Researcher: How does a nanobody grip a largely helical surface where hydrophobic side chains lie among charged ones? The target is an archaeal DUF5611 domain-containing protein.

Target: MQIQPIKRGHGKNLEGDGLRRILADVFGEEHVGESSGKYEVFYGALNPLRTWLEGKGLAVETIMKKDVDEEVARDTIKKYNQFLDRATGYTAKERIKRARKGG

Starting nanobody: EVQLVESGGGLVQPGRSLTLSCAASGFNLDNLFDGWYRQAPGKQRELVAAIFFELILYADSVKGRFTISRDNAKNSIYLQMNSLRPEDTALYYCARGENFFDDYDGYVWGQGTQVTVSS

Modelled complex:
Amino acid sequence: MQIQPIKRGHGKNLEGDGLRRILADVFGEEHVGESSGKYEVFYGALNPLRTWLEGKGLAVETIMKKDVDEEVARDTIKKYNQFLDRATGYTAKERIKRARKGG
Amino acid sequence: EVQLVESGGGLVQPGRSLTLSCAASGFNLDNLFDGWYRQAPGKQRELVAAIFFELILYADSVKGRFTISRDNAKNSIYLQMNSLRPEDTALYYCARGENFFDDYDGYVWGQGTQVTVSS
């Protein structure tokens, strides 16, 4: 599990149904489950992605299938990054840069 | 600072094997994308193999011959290259980042290690 930082002021977009709507937009509503305030996604190689709001950050737990076709893998990684971009307000490039600084 | 250092390259005959190693330092991330890329003279750099969480990808040209692995305890990435062909001749780079799409700007790259497959 990791807590991904959320860009200042972006957290309002996740309140209420916001996080669920992002997951539904990116992965498709039929692939998004909810249990006890946490969301679970089985899509492509995700088996699963679990995510929820944790304090001022985004909790993310990710388990992936080992063996999938290259097309499925590329699509999964693309959508995973689209999700993180929308949920955190940071691009993949920004997240890498912040991870270096944070250790 | 963050560094990647490749080793294990060399000159080998066709059909032989090599193991490339990539030692990473300065990173403290378990969910980073790790990959091996190669670039032959006059060609574009291309992905050879990648690991992202449990997900492993190979270029079609190396499937069944190359194996990528990662040892998080040693912060190292390996590429086992079997049944080498002259077409595998290239400078091999390791890379580490959060994704492996065409925007390589967020990646850390090593210096590269040369692999030459020739009679």

Modeller: Every structure and binding verdict here comes from computation, not experiment. Numbering runs sequentially along each chain, and substitutions always belong to the binder.

Researcher: The first trial is F53Q/N99D. F53 in CDR2 rests on target T62, M64 and Y80; N99 in CDR3 grazes target N81 and A92. What happens?

Modeller: Predicted affinity decreases. Q53 hydrogen-bonds to target T62 and Y80, while D99 has no steady partner. Those bonds probably cannot repay the lost aromatic packing.

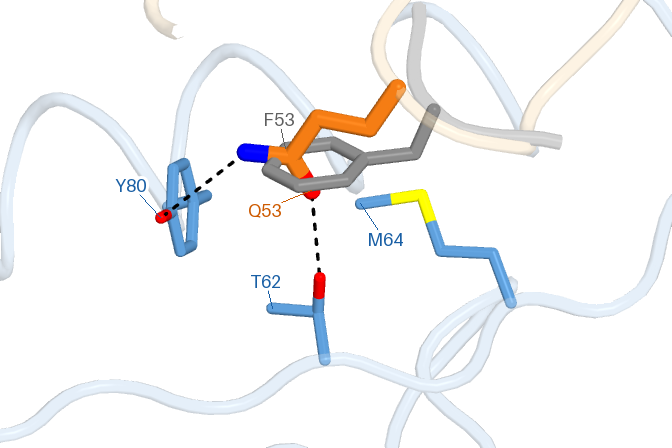
F53Q, old side chain gray and new orange, beside target T62, M64 and Y80 in blue. Dashes in these pictures mark polar contacts in a single prediction; the discussion ignores those that don't recur across predictions.

Researcher: And I56L/N99D/F101D? I56 brushes target K66, N99 is as before, and CDR3's F101 lies against target I77 and K78.

Modeller: The modelled interface improves, making this the baseline. None of the new residues makes firm contact, but binder F33, L55 and L57 gain packing on target I77, T76 and R74, respectively. The loops may settle better.

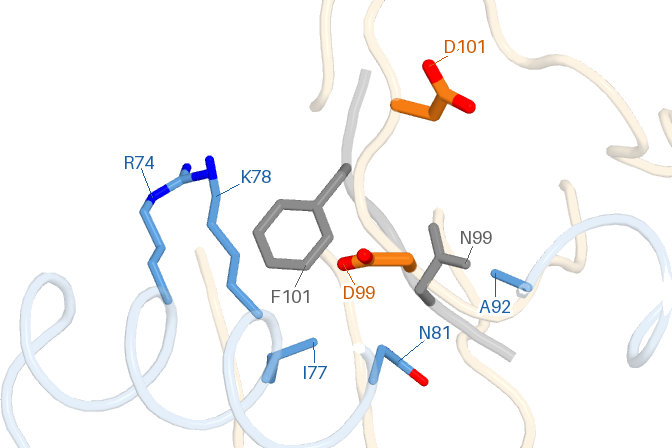
N99D/F101D near target I77, K78 and N81.

Researcher: What about E54Y/G106N? E54 leans on target K66; CDR3's G106 skims target K93, I96 and R100.

Modeller: Predicted affinity decreases sharply, and no reliable binding arrangement emerges. Asparagine may not fit where glycine did, but no contacts can confirm that.

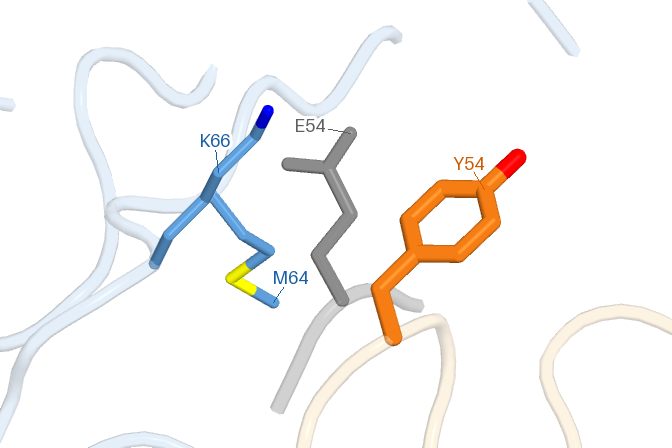
E54Y beside target M64 and K66.

Researcher: F53Q/E98D/Y107D? F53 holds its original patch. In CDR3, E98 contacts target N81, A92, R95 and I96, while Y107 lacks a steady partner.

Modeller: This is predicted to be very harmful. Q53 bonds only to target T62, and D98 loses target R95 and I96. Removing the ring at 53 is again a plausible cause.

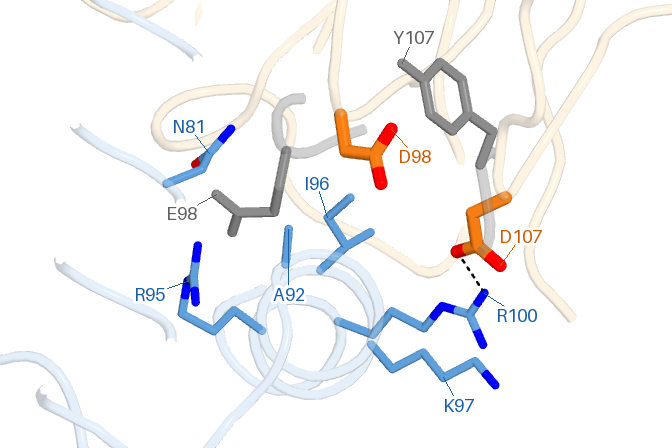
E98D/Y107D near target A92, R95, I96 and R100.

Researcher: How does L56T/E98D fare? L56 has no lasting contact, and E98 sits as before.

Modeller: Predicted affinity increases, and both substitutions enter the baseline. D98 keeps the backbone hydrogen bond to target N81 and forms a salt bridge with target K93, whose bridge to binder D105 gives way to a backbone hydrogen bond. The shorter acid may meet that lysine better here.

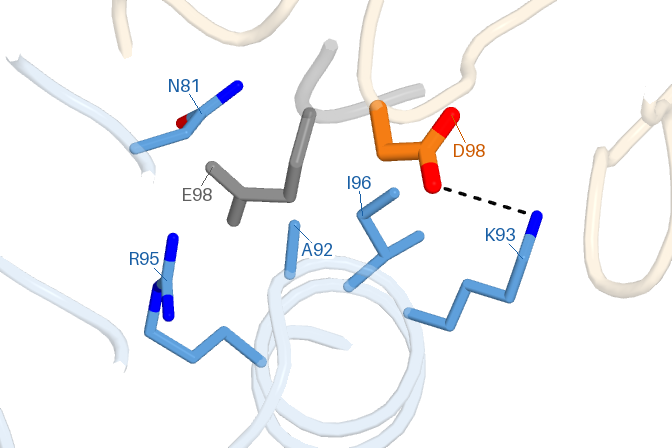
E98D among target N81, A92 and K93.

Researcher: D30Y/E54R/D98E? CDR1's D30 grazes target Q2, E54 brushes target M64, and D98 pairs with target K93.

Modeller: The modelled interface deteriorates badly. R54 packs against target M64 and K66, Y30 stays peripheral, and E98 loses the salt bridge. That loss may matter, as may placing arginine beside lysine.

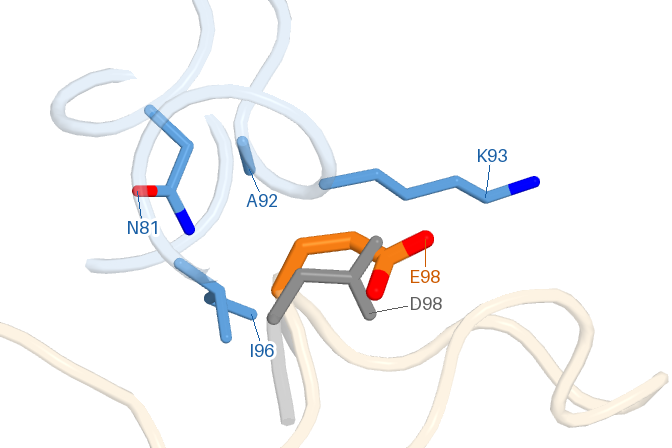
D98E beside target N81, K93 and I96.

Researcher: And Y58L/D98S? CDR2's Y58 only skims target E70; D98 has its bridge to target K93.

Modeller: Predicted affinity is essentially unchanged, so the baseline stays. S98 retains target N81 and A92, while binder D105 resumes the salt bridge, perhaps compensating.

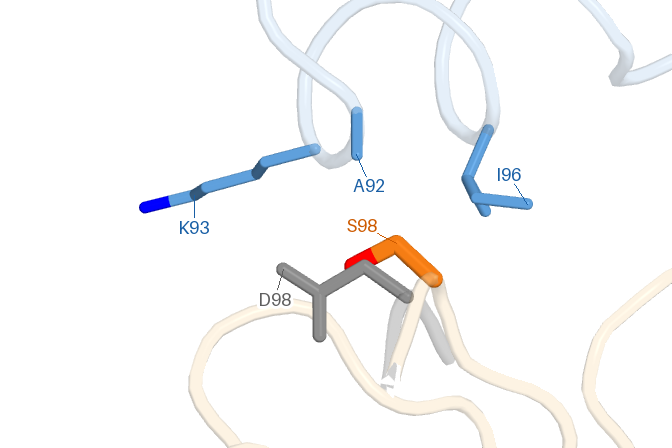
D98S near target A92, K93 and I96.

Researcher: What of F53I/V108Y? F53 covers target T62, M64 and Y80; CDR3's V108 just reaches target R100.

Modeller: The pair is predicted to diminish binding. I53 keeps the same partners and Y108 meets target I96, but binder L55 and L57 lose target T76 and R74. A branched side chain may seat CDR2 less well than a flat ring.

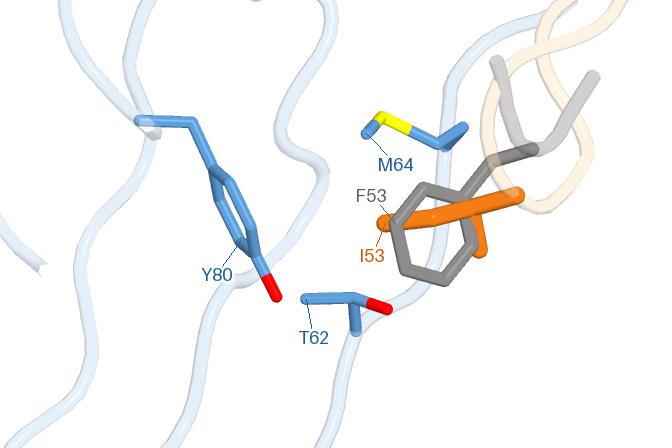
F53I against target T62, M64 and Y80.

Researcher: F27N/L55I? CDR1's F27 brushes target A99, R100 and K101; L55 nestles among target A45, M64, A73, T76 and I77.

Modeller: Predicted affinity decreases. N27 remains marginal, and I55 keeps only target M64 and A73. Branching nearer the backbone probably fits this hollow poorly, despite similar hydrophobicity.

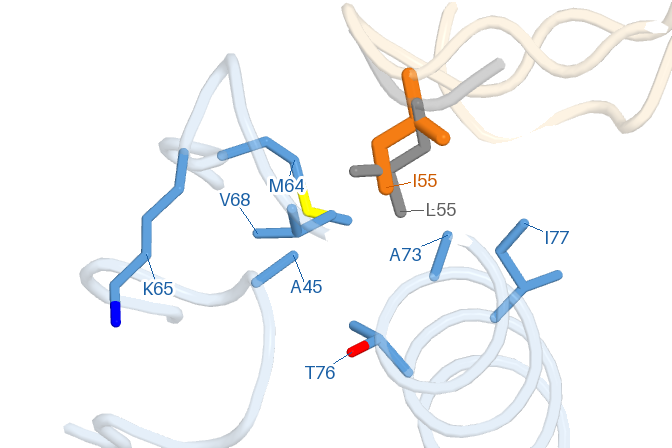
L55I among target A45, M64, A73, T76 and I77.

Researcher: How about N28K/D99K? CDR1's N28 hydrogen-bonds to the backbone of target A99; binder D99 grazes target N81.

Modeller: The modelled interface deteriorates severely. K28 loses that attachment, K99 adds nothing firm, and binder D98 loses its salt bridge. Asparagine may anchor CDR1, and added lysines may clash with the target's positive charges.

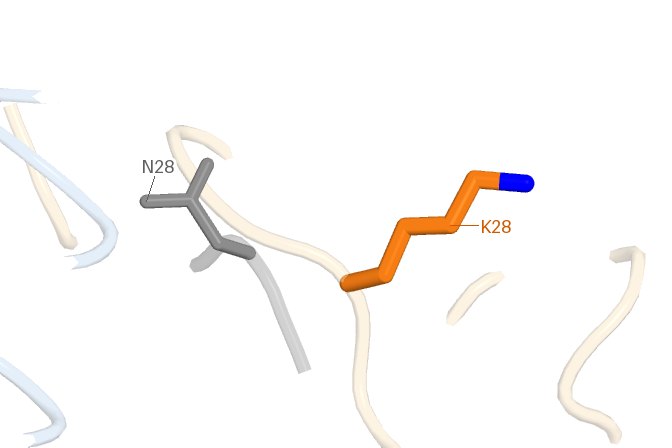
N28K, with the old binder laid onto the new pose and no target residue close enough to draw.

Researcher: N28T/L29V/F53Q? N28 and L29 both contact target A99, and F53 occupies its usual patch.

Modeller: Predicted affinity decreases steeply. V29 keeps its contact, but T28 disengages and Q53 only bonds to target T62. Lost anchoring and lost aromatic packing could both contribute.

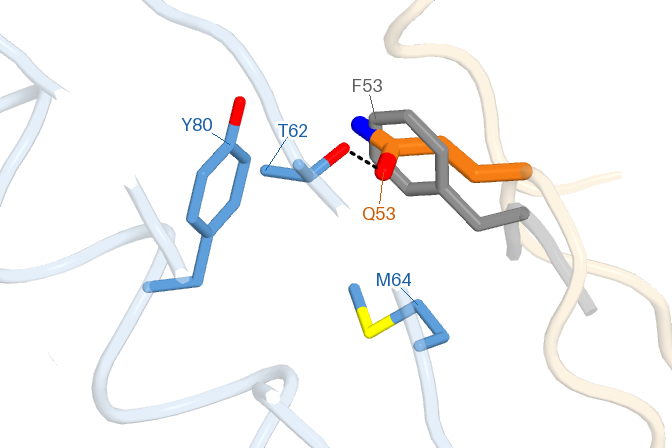
F53Q facing target T62, M64 and Y80.

Researcher: And E54Q/D105H? E54 lightly touches target M64; CDR3's D105 makes a backbone hydrogen bond to target K93.

Modeller: This is predicted to diminish binding greatly. Q54 gains packing and a hydrogen bond at target M64, but target K93 loses both that backbone bond and its bridge to binder D98. Acidity near this lysine seems valuable.

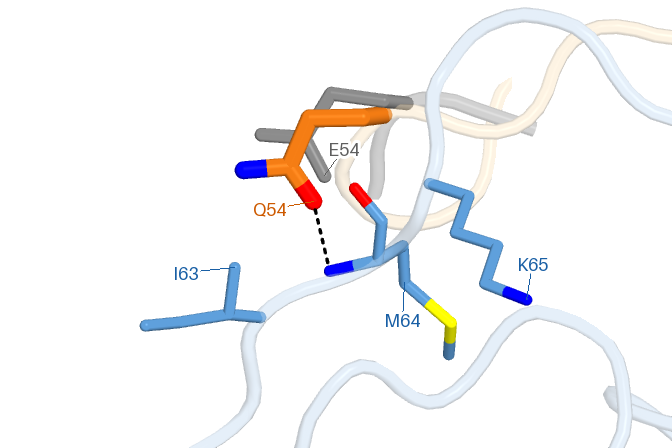
E54Q alongside target I63, M64 and K65.

Researcher: E54S/D98W/V108I? E54 and V108 skim target M64 and R100, respectively; D98 contacts target N81, A92 and K93.

Modeller: The combination is predicted to boost binding and becomes the baseline. S54 hydrogen-bonds to target K65's backbone, W98 spreads over target A92, K93 and I96, and I108 meets target I96 and R100. Binder D99 and D105 form salt bridges with target K78 and K93. Broader nonpolar cover with charges still paired probably helps, though no substitution is isolated.

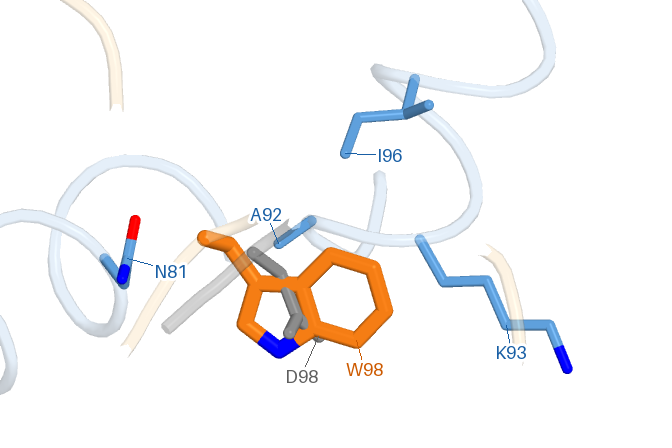
D98W beside target N81, A92, K93 and I96.

Researcher: What about F33I/W98D/D99T? CDR1's F33 touches target I77, W98 covers target A92, K93 and I96, and D99 pairs with target K78.

Modeller: Predicted affinity decreases greatly. I33 keeps its partner, but D98 lacks contact with target K93 and T99 cannot form the salt bridge. Either loss could be responsible.

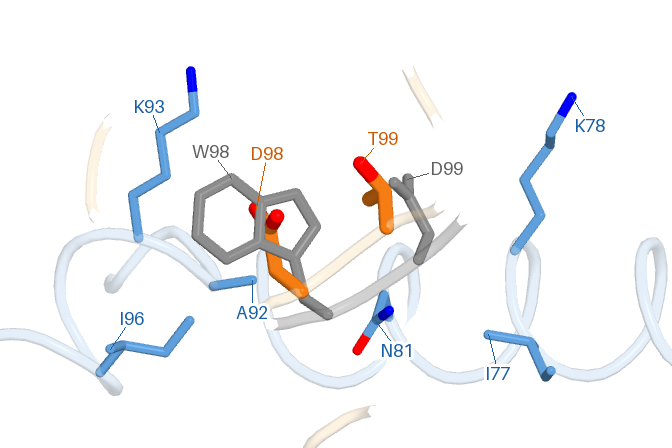
W98D/D99T near target K78, N81 and K93.

Researcher: D30T/F52Y/L55D? D30 brushes target Q2. In CDR2, F52 presses on target M64, I77 and Y80, and L55 on target A45, M64, A73 and T76.

Modeller: These are predicted to be very harmful, leaving no dependable model of the complex. Burying aspartate in a hydrophobic hollow is a likely cost, though tyrosine's hydroxyl could also interfere.

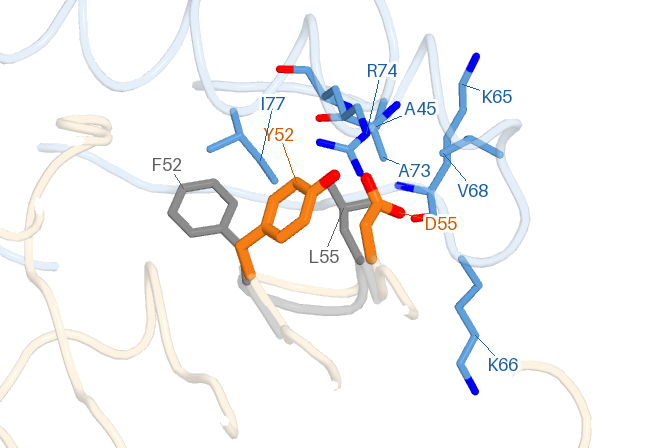
L55D/F52Y, laid onto the earlier design's pose, near target A45, A73 and I77.

Researcher: And F53Q/S54Q/W98L? F53 sits on target T62, M64 and Y80, S54 bonds to target K65, and W98 lies as before.

Modeller: The modelled interface deteriorates markedly. Q53 loses target Y80, Q54 loses the backbone bond, and L98 loses target K93. Both loops probably suffer from giving up aromatic surface.

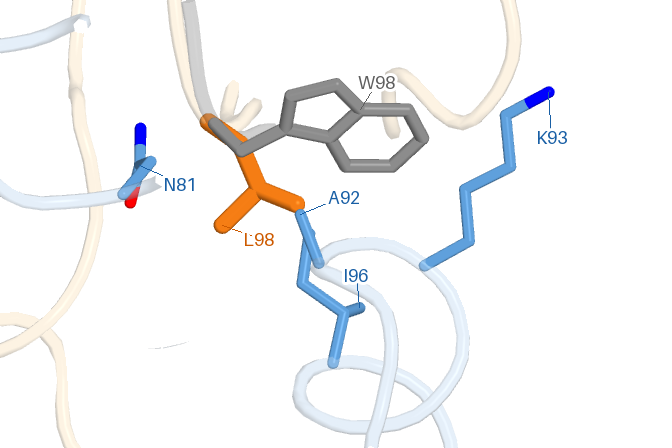
W98L against target A92, K93 and I96.

Researcher: D30S/G97L/W98D? D30 grazes target Q2, CDR3's G97 grazes target I96, and W98 spans target A92, K93 and I96.

Modeller: Predicted affinity decreases sharply. S30 and L97 add no firm contact, D98 loses target K93 and I96, and CDR2 sheds contacts too. Besides the missing tryptophan, replacing glycine may distort the loop.

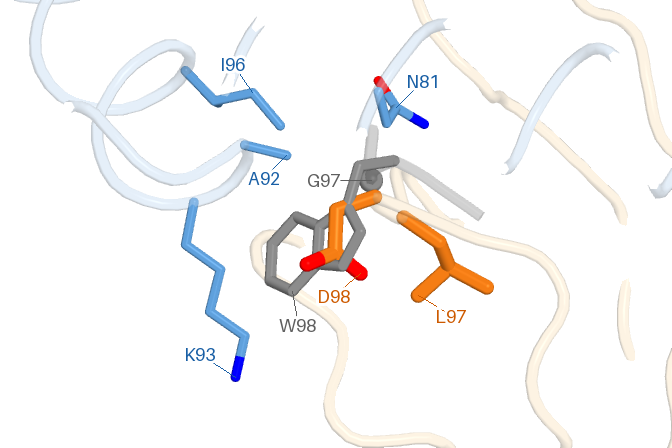
W98D/G97L near target N81, A92, K93 and I96.

Researcher: Which design comes out best?

Modeller: The one carrying E54S/I56T/E98W/N99D/F101D/V108I, with predicted affinity far above the starting design's.

Its sequence: EVQLVESGGGLVQPGRSLTLSCAASGFNLDNLFDGWYRQAPGKQRELVAAIFFSLTLYADSVKGRFTISRDNAKNSIYLQMNSLRPEDTALYYCARGWDFDDDYDGYIWGQGTQVTVSS

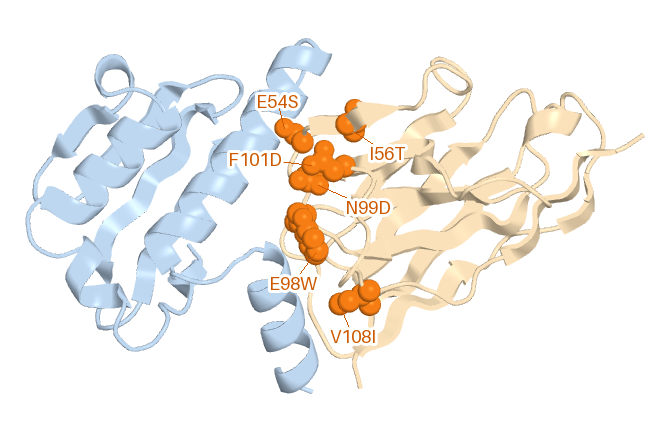
The final complex, target pale blue and binder pale orange, with side chains that differ from the start as orange spheres.

Researcher: So what does this target want from a binder?

Modeller: The predictions favor a hydrophobic CDR2: phenylalanines at 52 and 53 against target M64 and Y80, and leucine at 55 beside target A45 and A73. A small polar residue at 54 can reach the target backbone.

In CDR3, they favor tryptophan at 98 and isoleucine at 108 over target I96, with aspartates at 99, 101 and 105 pairing with target K78 and K93. Position 98 keeps its backbone bond to target N81 with every side chain tried.

Because substitutions come in groups, individual preferences remain inferences. Still, the predictions argue against glutamine at 53, isoleucine at 53 or 55, charge at 55, replacing binder N28 or D105, and enlarging the glycines at 97 and 106.